Researcher: The target is an IS110 family transposase from Gammaproteobacteria, possibly one domain of it.
Target sequence: MEMVSNFAGIDVASRWLDICLNDGSVERIDNSFTAITEWVASLPQVTAIAMEATGRYHSLLASIAFQHGHTVYVLNPRAVYYYAVGIGRRQKSDKADAAVIRRYLCNEHDNLKPWKPATANQELIKMLTNHRASVVNVNST
Starting binder: MRLSFPELLREARRILRDPRGFRERAERFLEELSRHDDRPTRAVVRLVRRAFERGNHRVGILFAIHFLETQ

A model of the two together, with the target as the first chain:
């Protein structure tokens, strides 16, 4: 029986990630390659990292965390919403959203399927959708 | 003498273009990148190394290119 001792809930927005860790504090970082890479590298052990599917804004975090070796969960926003209602929380606060996501993960991880990228090309496309240089890199050189 | 970031970017792009000895050239590239000791570069080196350990060398090089393009 594998014990998962580190749980992170991430409230994903276009410019920011709000991170709730085991200690319950919330930290904000840029939703950028460098900030995400530094944060993921700072984690001392394999961490279960949960985020809601938010179109494409979660893809960079999900891909970087997965490749670093963490366990990634991309959650159904409706499931998280109804969980929050059931525990009496409102979904309008960024900090409460990350804490709710973490709490959901802690309670439900045994019933959740970890996320993995479908292919390397899809992962590449997701990374490059947030970057102006995508056309130059692979096909033109 | 260690390679500059522009030199590293050119090397990473060359690695993607030429399939000959891809894994070996990717590993040498990571060794050269790792000679930089600033905190953001160390974090990217760890990420790329993890990708290589999982057999995802192309993904690792793409991570490095993305990083270097923003420097």
């Amino acid at each position: 029986m594998e014990m998962v001792s580190n749980f992170a809930g991430i409230d994903v927005a276009s410019r920011w990630l709000d991170i709730c860790l085991n200690d319950g504090s919330v930290e904000r970082i840029d939703n950028s390659f460098t900030a995400i890479t530094e944060w993921v590298a700072s984690l001392p052990q394999v961490t279960a990292i949960a985020m809601e599917a938010t179109g494409r804004y979660h893809s960079l975090l999900a891909s970087i965390a997965f490749q670093h070796g963490h366990t990634v969960y991309v959650l159904n926003p409706r499931a998280v919403y109804y969980y929050a209602v059931g525990i009496g929380r409102r979904q309008k606060s960024d900090k409460a959203d990350a804490a709710v996501i973490r709490r959901y993960l802690c309670n439900e991880h045994d019933n959740l399927k970890p996320w993995k990228p479908a292919t390397a090309n899809q992962e590449l496309i997701k990374m490059l959708t947030n970057h102006r240089a995508s056309v130059v890199n692979v096909n033109s050189t | 003498m260690r390679l500059s970031f522009p030199e590293l970017l050119r090397e990473a792009r060359r690695i993607l273009r030429d399939p000959r000895g891809f894994r070996e050239r990717a590993e040498r590239f990571l060794e050269e990148l790792s000679r930089h000791d600033d905190r953001p570069t160390r974090a990217v080196v760890r990420l790329v190394r993890r990708a290589f350990e999982r057999g995802n060398h192309r993904v690792g090089i793409l991570f490095a290119i993305h990083f270097l393009e923003t420097q």
Structures and outcomes alike are computed, not measured: a variant counts as better or worse by how a structure prediction model rates its interface.

Researcher: The first round pairs Arg17→Lys with Leu47→Arg. The binder's Arg17, in helix 1, has no steady target contact. Its Leu47, in helix 3, lies against the target's Phe33, Thr37, Ile64, Gln67 and His68. Would this pair help or hurt the interaction with the target?

Modeller: Hurt, and badly, by prediction. The running best stays the starting binder. The model can't settle on a placement for the variant, so there are no new contacts to read. A likely reason is that Arg47 brings charge to a largely greasy patch.

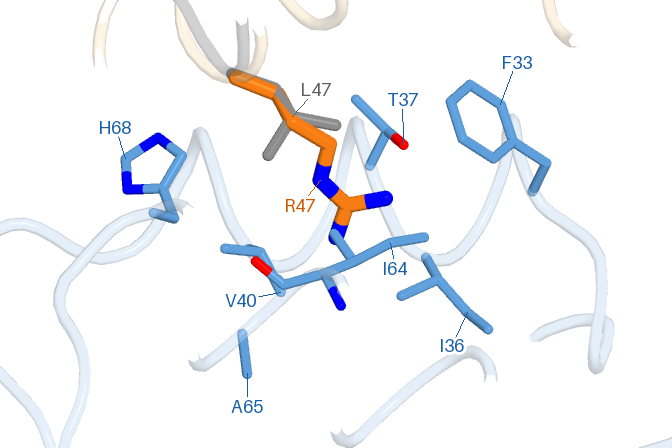
Leu47→Arg laid onto the earlier design's pose, with the old side chain gray, the new one orange and target residues including Phe33, Ile64 and His68 blue. Dashes in these pictures mark polar contacts in a single prediction; a bond that most other predictions lack is treated as absent in the text.

Researcher: Next come Arg17→Asp and Glu69→Met. Arg17 still touches nothing steadily; Glu69, in the binder's helix 4, only grazes the target's His131 and Ala133. Is it true, as my colleague thinks, that this variant binds the target more poorly than the running best?

Modeller: Yes, your colleague is right, by a wide predicted margin, and the running best is unchanged. Again no reliable placement emerges. The old contacts are too slight to explain so large a fall, and the round can't say which substitution matters more.

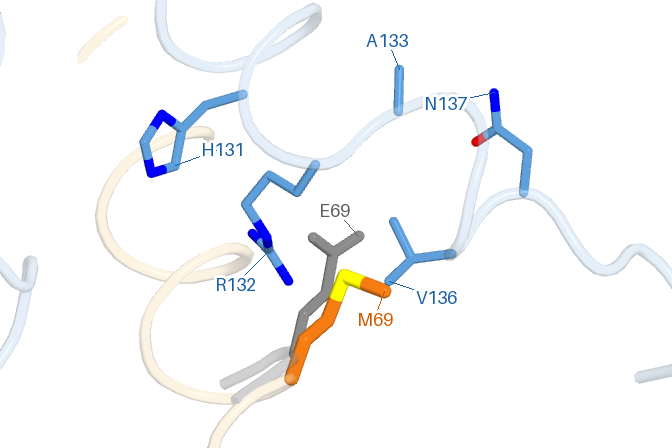
Glu69→Met beside the target's His131, Ala133 and Val136.

Researcher: Now Arg39→Leu and Leu47→Ile. In helix 3, Arg39 forms a salt bridge with the target's Glu38, while Leu47 fills the same patch as before. Is this pair an upgrade?

Modeller: No, a large predicted downgrade, so the running best stands. The interface can't be placed with confidence. Leucine and isoleucine are equally greasy, so the trouble at 47 may be one of shape; losing Arg39's charge opposite Glu38 may also contribute.

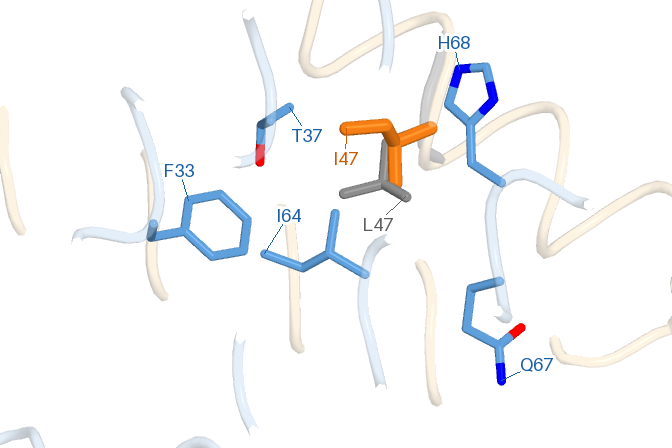
Leu47→Ile laid onto the earlier design's pose, near the target's Phe33, Thr37, Ile64, Gln67 and His68.

Researcher: This round combines Glu31→Ala with His66→Met. Glu31, in helix 2, has no steady target contact; His66, in helix 4, rests on the target's Phe33. Help or hurt?

Modeller: Help: the predicted binding is better, and this variant becomes the running best. Ala31 still touches nothing steadily. Met66 keeps Phe33 and adds Met127 and Ala133, probably because its long, nonpolar side chain suits these neighbours.

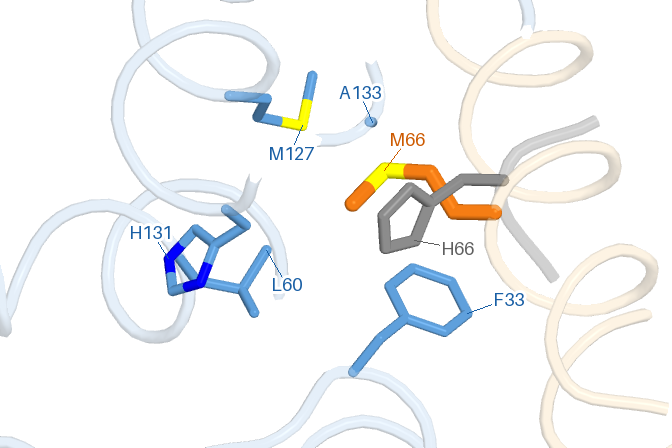
His66→Met near the target's Phe33, Leu60, Met127, His131 and Ala133.

Researcher: Next, Arg58→His and Ile65→Val, both in helix 4. Arg58 lightly touches the target's Leu124, and Ile65 sits against Val136. My colleague expects weaker binding than the running best. Is that right?

Modeller: Yes, the variant is predicted to bind more poorly, and it is set aside. Neither His58 nor Val65 holds a steady target contact. Both new side chains are smaller, which plausibly costs reach, but the two effects can't be separated.

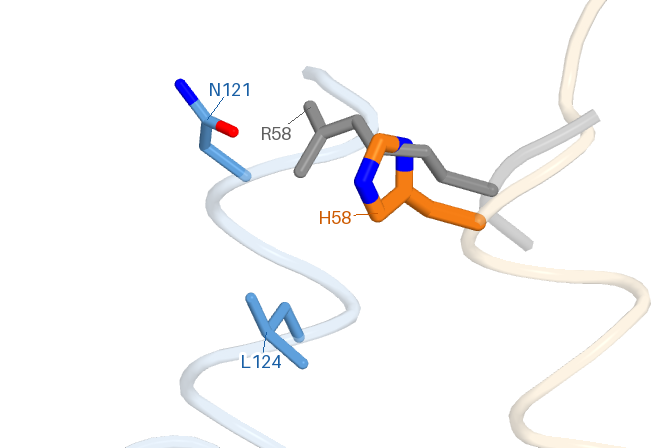
Arg58→His near the target's Asn121 and Leu124.

Researcher: Arg54→Val and Arg58→Leu are next. Arg54, in helix 3, lies along the target's Phe66 and Gln67; Arg58 again only brushes Leu124. An upgrade?

Modeller: No, a steep predicted downgrade; the running best remains. The model finds no dependable placement. Valine is much shorter than arginine, so lost reach at 54 is one possible reason. A greasy Leu58 beside Leu124 offers no obvious explanation.

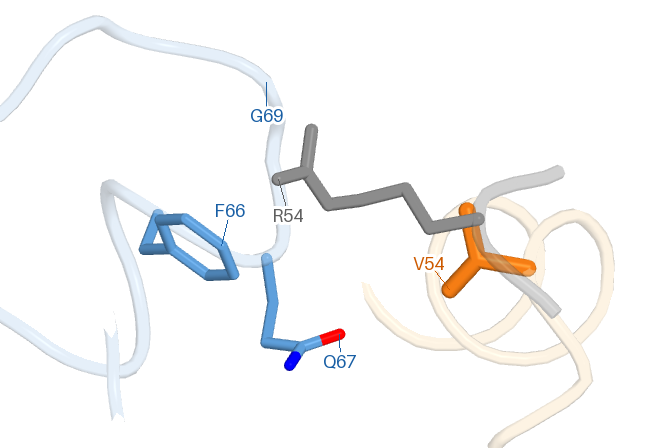
Arg54→Val near the target's Phe66, Gln67 and Gly69.

Researcher: Now Arg46→Glu with Val59→Ile. Arg46, in helix 3, hydrogen-bonds to the backbone of the target's Ala41. Val59, in helix 4, packs against Gln67 and Ala120. Is it true, as my colleague thinks, that this variant binds more poorly than the running best?

Modeller: No, it is predicted to bind more strongly, and it takes over as the running best. Glu46 gives up the Ala41 hydrogen bond and leans on His68 instead. Ile59 stays on Gln67 and gains Leu124, perhaps because it is a larger greasy side chain. The credit belongs to the pair.

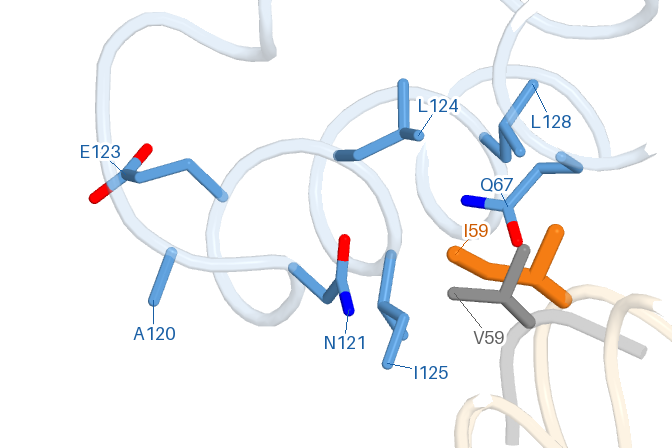
Val59→Ile near the target's Gln67, Ala120, Glu123 and Leu124.

Researcher: Pro40→Ala and Phe67→Tyr follow. Pro40, in helix 3, sits on the target's Glu38; Phe67, near the end of helix 4, stacks against Phe33. Is this an upgrade?

Modeller: Yes, a predicted upgrade, and the new running best. Yet Ala40 touches Thr34 and Glu38 only lightly, Tyr67 stays on Phe33, and Glu46 loses its contact with His68. Tyrosine preserves the aromatic ring, but the contacts don't show where the gain comes from.

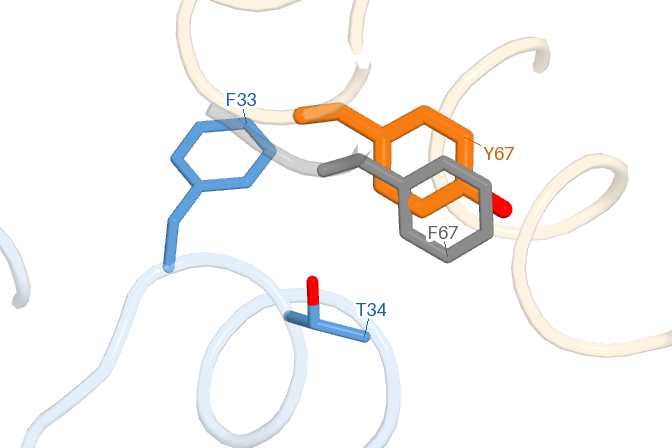
Phe67→Tyr near the target's Phe33 and Thr34.

Researcher: Consider Arg39→Tyr plus Ala51→Ser, both in helix 3. In the current binder, Arg39 barely reaches the target's Glu38, and Ala51 barely reaches Gln67. Would the pair help or hurt?

Modeller: Hurt, by a large predicted margin, so the running best holds. Tyr39 actually gains contact, packing on Glu38 and hydrogen-bonding to its backbone, and Glu46 returns to His68. Ser51 changes little. Elsewhere, Val44 loses Phe33 and Asn56 loses its packing on Gln67. Those losses may matter, but they hardly account for the size of the drop.

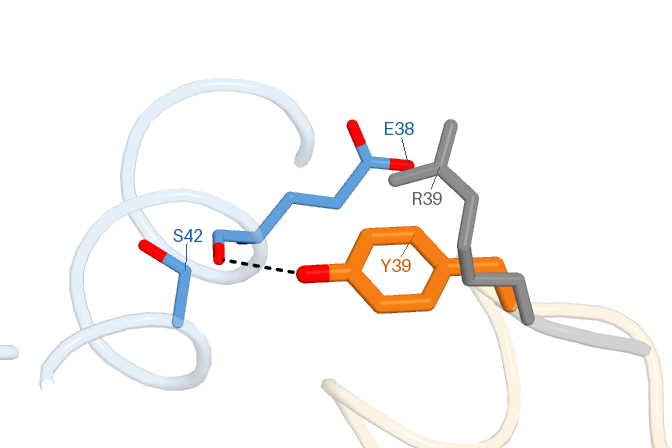
Arg39→Tyr near the target's Glu38 and Ser42.

Researcher: Next, Ala26→Ser and Leu62→Glu. Ala26, in helix 2, has no steady contact. Leu62, in helix 4, packs against the target's Leu124, Met127 and Leu128. My colleague thinks this variant binds more poorly than the running best. Your opinion?

Modeller: No, the predicted binding is comparable, and the running best is kept. Ser26 makes no steady contact. Glu62 loses Met127 but still lies on Leu124 and Leu128. Met66 gains Leu128 and Tyr67 gains Thr34, while Asn56 and Ile59 each lose some packing. These shifts may roughly cancel.

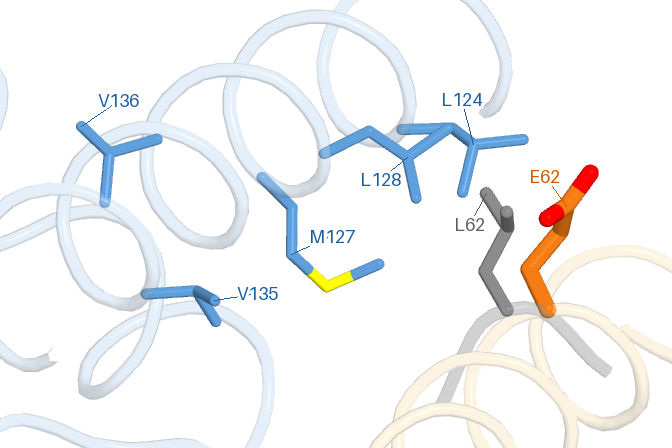
Leu62→Glu near the target's Leu124, Met127 and Leu128.

Researcher: This round has Glu46→Thr and Arg50→Asp, in helix 3. Glu46 just grazes the target's His68; Arg50 packs on His68 and hydrogen-bonds to its backbone. Is it an upgrade?

Modeller: No, a severe predicted downgrade; the running best stays. Thr46 packs on His68, and Asp50 still packs and hydrogen-bonds there, though no longer to the backbone. Val44 loses Phe33, Ile59 loses Met127, and Glu69 loses a hydrogen bond to His131. Reversing the charge at 50 may be part of the problem.

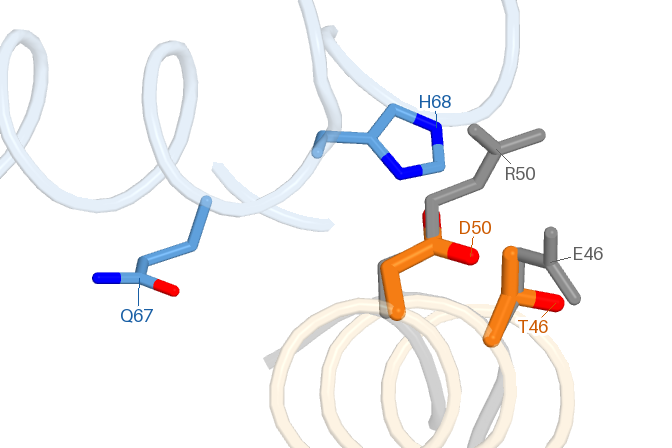
Arg50→Asp and Glu46→Thr near the target's Gln67 and His68.

Researcher: Now Arg39→Ala with Leu47→Asp. Arg39 has only its faint touch on Glu38, and Leu47 still covers Phe33, Thr37, Ile64, Gln67 and His68. Help or hurt?

Modeller: Hurt, heavily, in the predictions, and the running best is retained. No trustworthy placement appears. Asp47 would put a negative charge against Phe33 and Ile64, a plausible cause, though Arg39 changes at the same time.

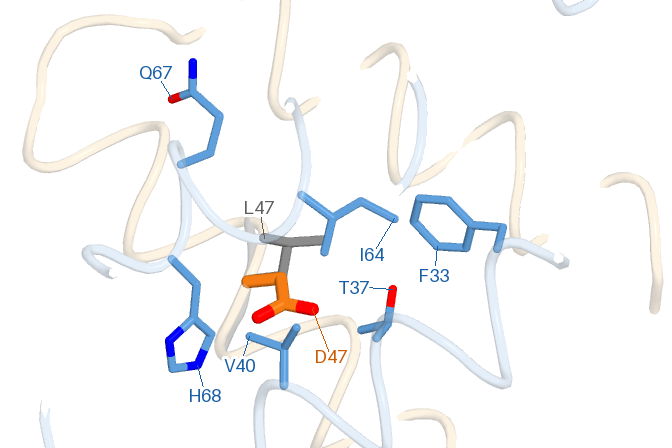
Leu47→Asp laid onto the earlier design's pose, near the target's Phe33, Thr37, Ile64 and His68.

Researcher: Ser4→Pro and Ala51→Thr come next. Ser4, in a loop near the start of the binder, has no steady contact; Ala51 barely meets the target's Gln67. Upgrade or not?

Modeller: An upgrade, by prediction, and the new running best. Pro4 remains without steady contact. Thr51 now packs on Gln67, likely because it is bulkier than alanine. Ile59 gains Ala120, while Asn56 loses its packing on Gln67. Whether Pro4 contributes is unclear.

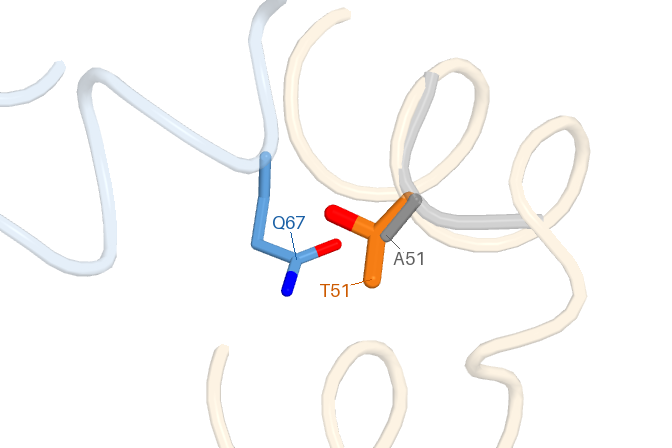
Ala51→Thr near the target's Gln67.

Researcher: Next is Leu47→Ala with Asn56→Leu. Leu47 covers its usual five target residues, and Asn56, in the loop between helices 3 and 4, hydrogen-bonds to Gln67. Does this variant bind more poorly than the running best, as my colleague believes?

Modeller: Yes, far more poorly, the model predicts, so nothing is carried forward. The placement becomes unreliable. Alanine fills less space at 47, and leucine can't replace Asn56's side-chain hydrogen bond; either loss could matter.

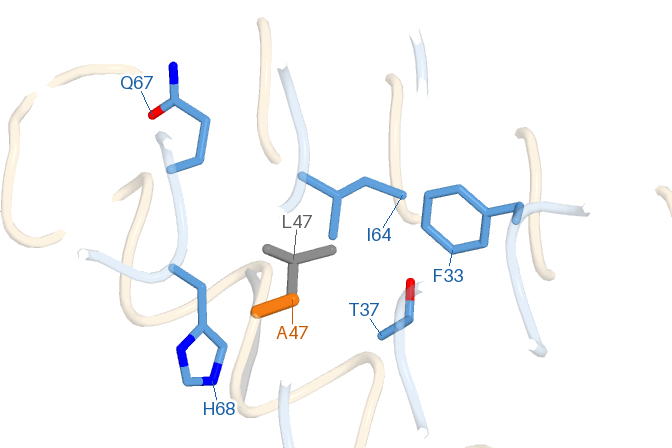
Leu47→Ala laid onto the earlier design's pose, near the target's Phe33, Thr37, Ile64, Gln67 and His68.

Researcher: Thr51→Asn and Arg58→Ser are paired now. Thr51 packs on Gln67, and Arg58 rests on Leu124. Would they help or hurt?

Modeller: Hurt, with a large predicted loss, and the running best is untouched. The model loses its confident placement. Serine is far shorter than arginine, so lost reach towards Leu124 is one candidate, but Asn51 could share the blame.

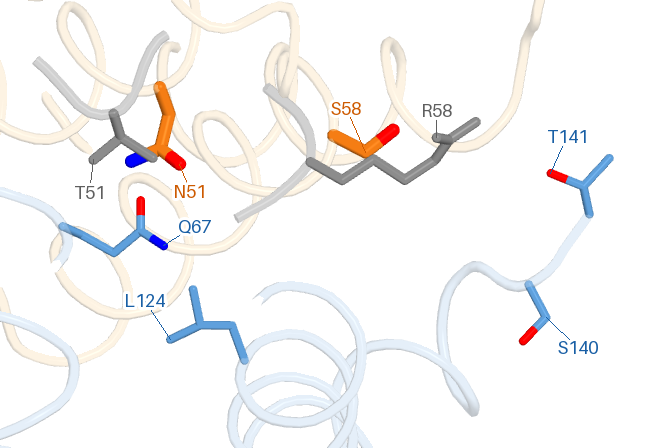
Arg58→Ser and Thr51→Asn near the target's Gln67, Leu124, Ser140 and Thr141.

Researcher: Take Arg58→Lys and Phe63→Glu, in helix 4. Arg58 rests on Leu124; Phe63 packs against the target's Phe33, Ser63, Ile64, Gln67 and Met127. Is this an upgrade?

Modeller: No, a drastic predicted downgrade, leaving the running best in place. No firm placement survives. Glu63 swaps a large aromatic ring for a charge among mostly greasy neighbours, a likely reason, although Lys58 isn't tested alone.

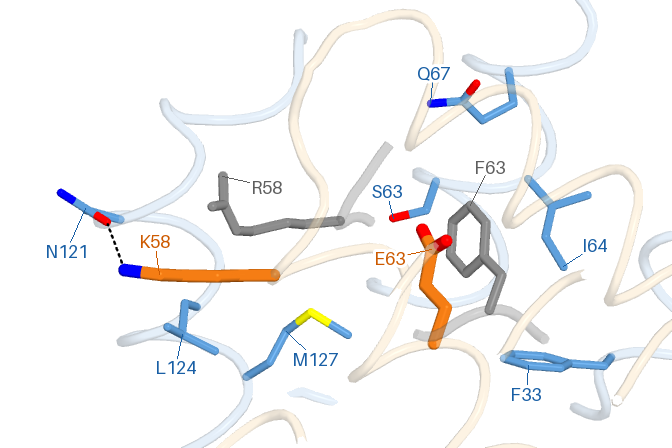
Phe63→Glu and Arg58→Lys near the target's Phe33, Ile64, Gln67, Leu124 and Met127.

Researcher: And Thr51→Met with Met66→Ile? Thr51 packs on Gln67; Met66 touches Phe33, Met127 and His131. My colleague again expects poorer binding than the running best.

Modeller: Your colleague is right: binding is predicted to be weaker, and the running best stands. Met51 keeps Gln67, but Ile66 loses His131, perhaps through its shorter reach. Arg54 gains hydrogen bonds to Gln67 and its backbone but leaves Phe66, and Val44 and Leu47 both lose Phe33.

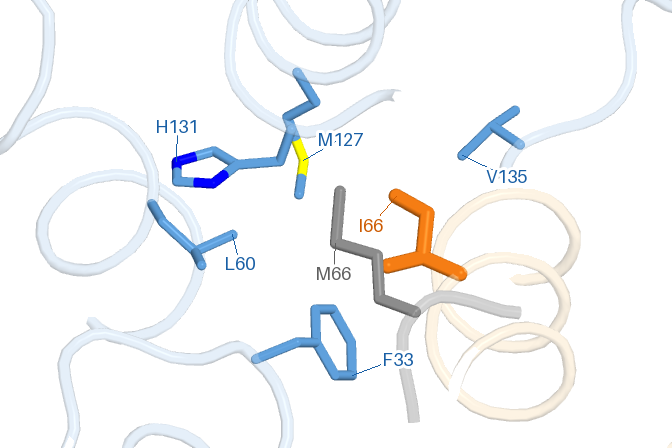
Met66→Ile near the target's Phe33, Met127, His131 and Val135.

Researcher: Which binder is best overall, then?

Modeller: The one from the Ser4→Pro and Ala51→Thr round, which also carries Glu31→Ala, Pro40→Ala, Arg46→Glu, Val59→Ile, His66→Met and Phe67→Tyr. It is predicted to be far better than the start, with a confident interface.
Final binder: MRLPFPELLREARRILRDPRGFRERAERFLAELSRHDDRATRAVVELVRRTFERGNHRIGILFAIMYLETQ

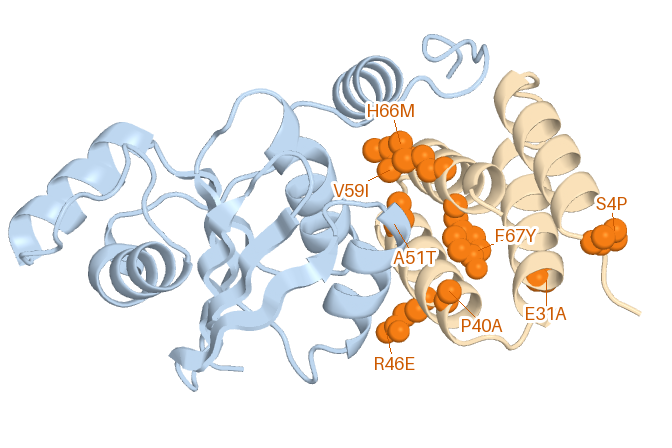
The whole complex, with the target pale blue, the binder pale orange and the side chains that differ from the start shown as orange spheres.

Researcher: What does this target want from a binder?

Modeller: The predictions favor a greasy core from helices 3 and 4 set against Phe33, Ile64, Leu124 and Met127. Leu47 and Phe63 are central. Arginine, isoleucine, aspartate and alanine at 47 all fall in heavily losing pairs, as does glutamate at 63. So keep leucine and the aromatic ring there, and avoid charge.

Around that core, isoleucine at 59, methionine at 66 and an aromatic residue at 67 look suitable. Position 62 seems more forgiving, since the pair containing glutamate there comes out about even.

At the rim, polar side chains serve Gln67 and His68: Arg50, Thr51, Arg54 and Asn56. Every round that replaces one of these in the best binder loses, but always alongside another substitution. Arg39 and Arg58 also look worth keeping, though their contacts are modest and don't fully explain why.

Finally, don't judge by contact counts alone: Tyr39 gains contacts in a round that loses badly. Since substitutions come in pairs, most of these lessons need single-change tests, and real binding remains unknown.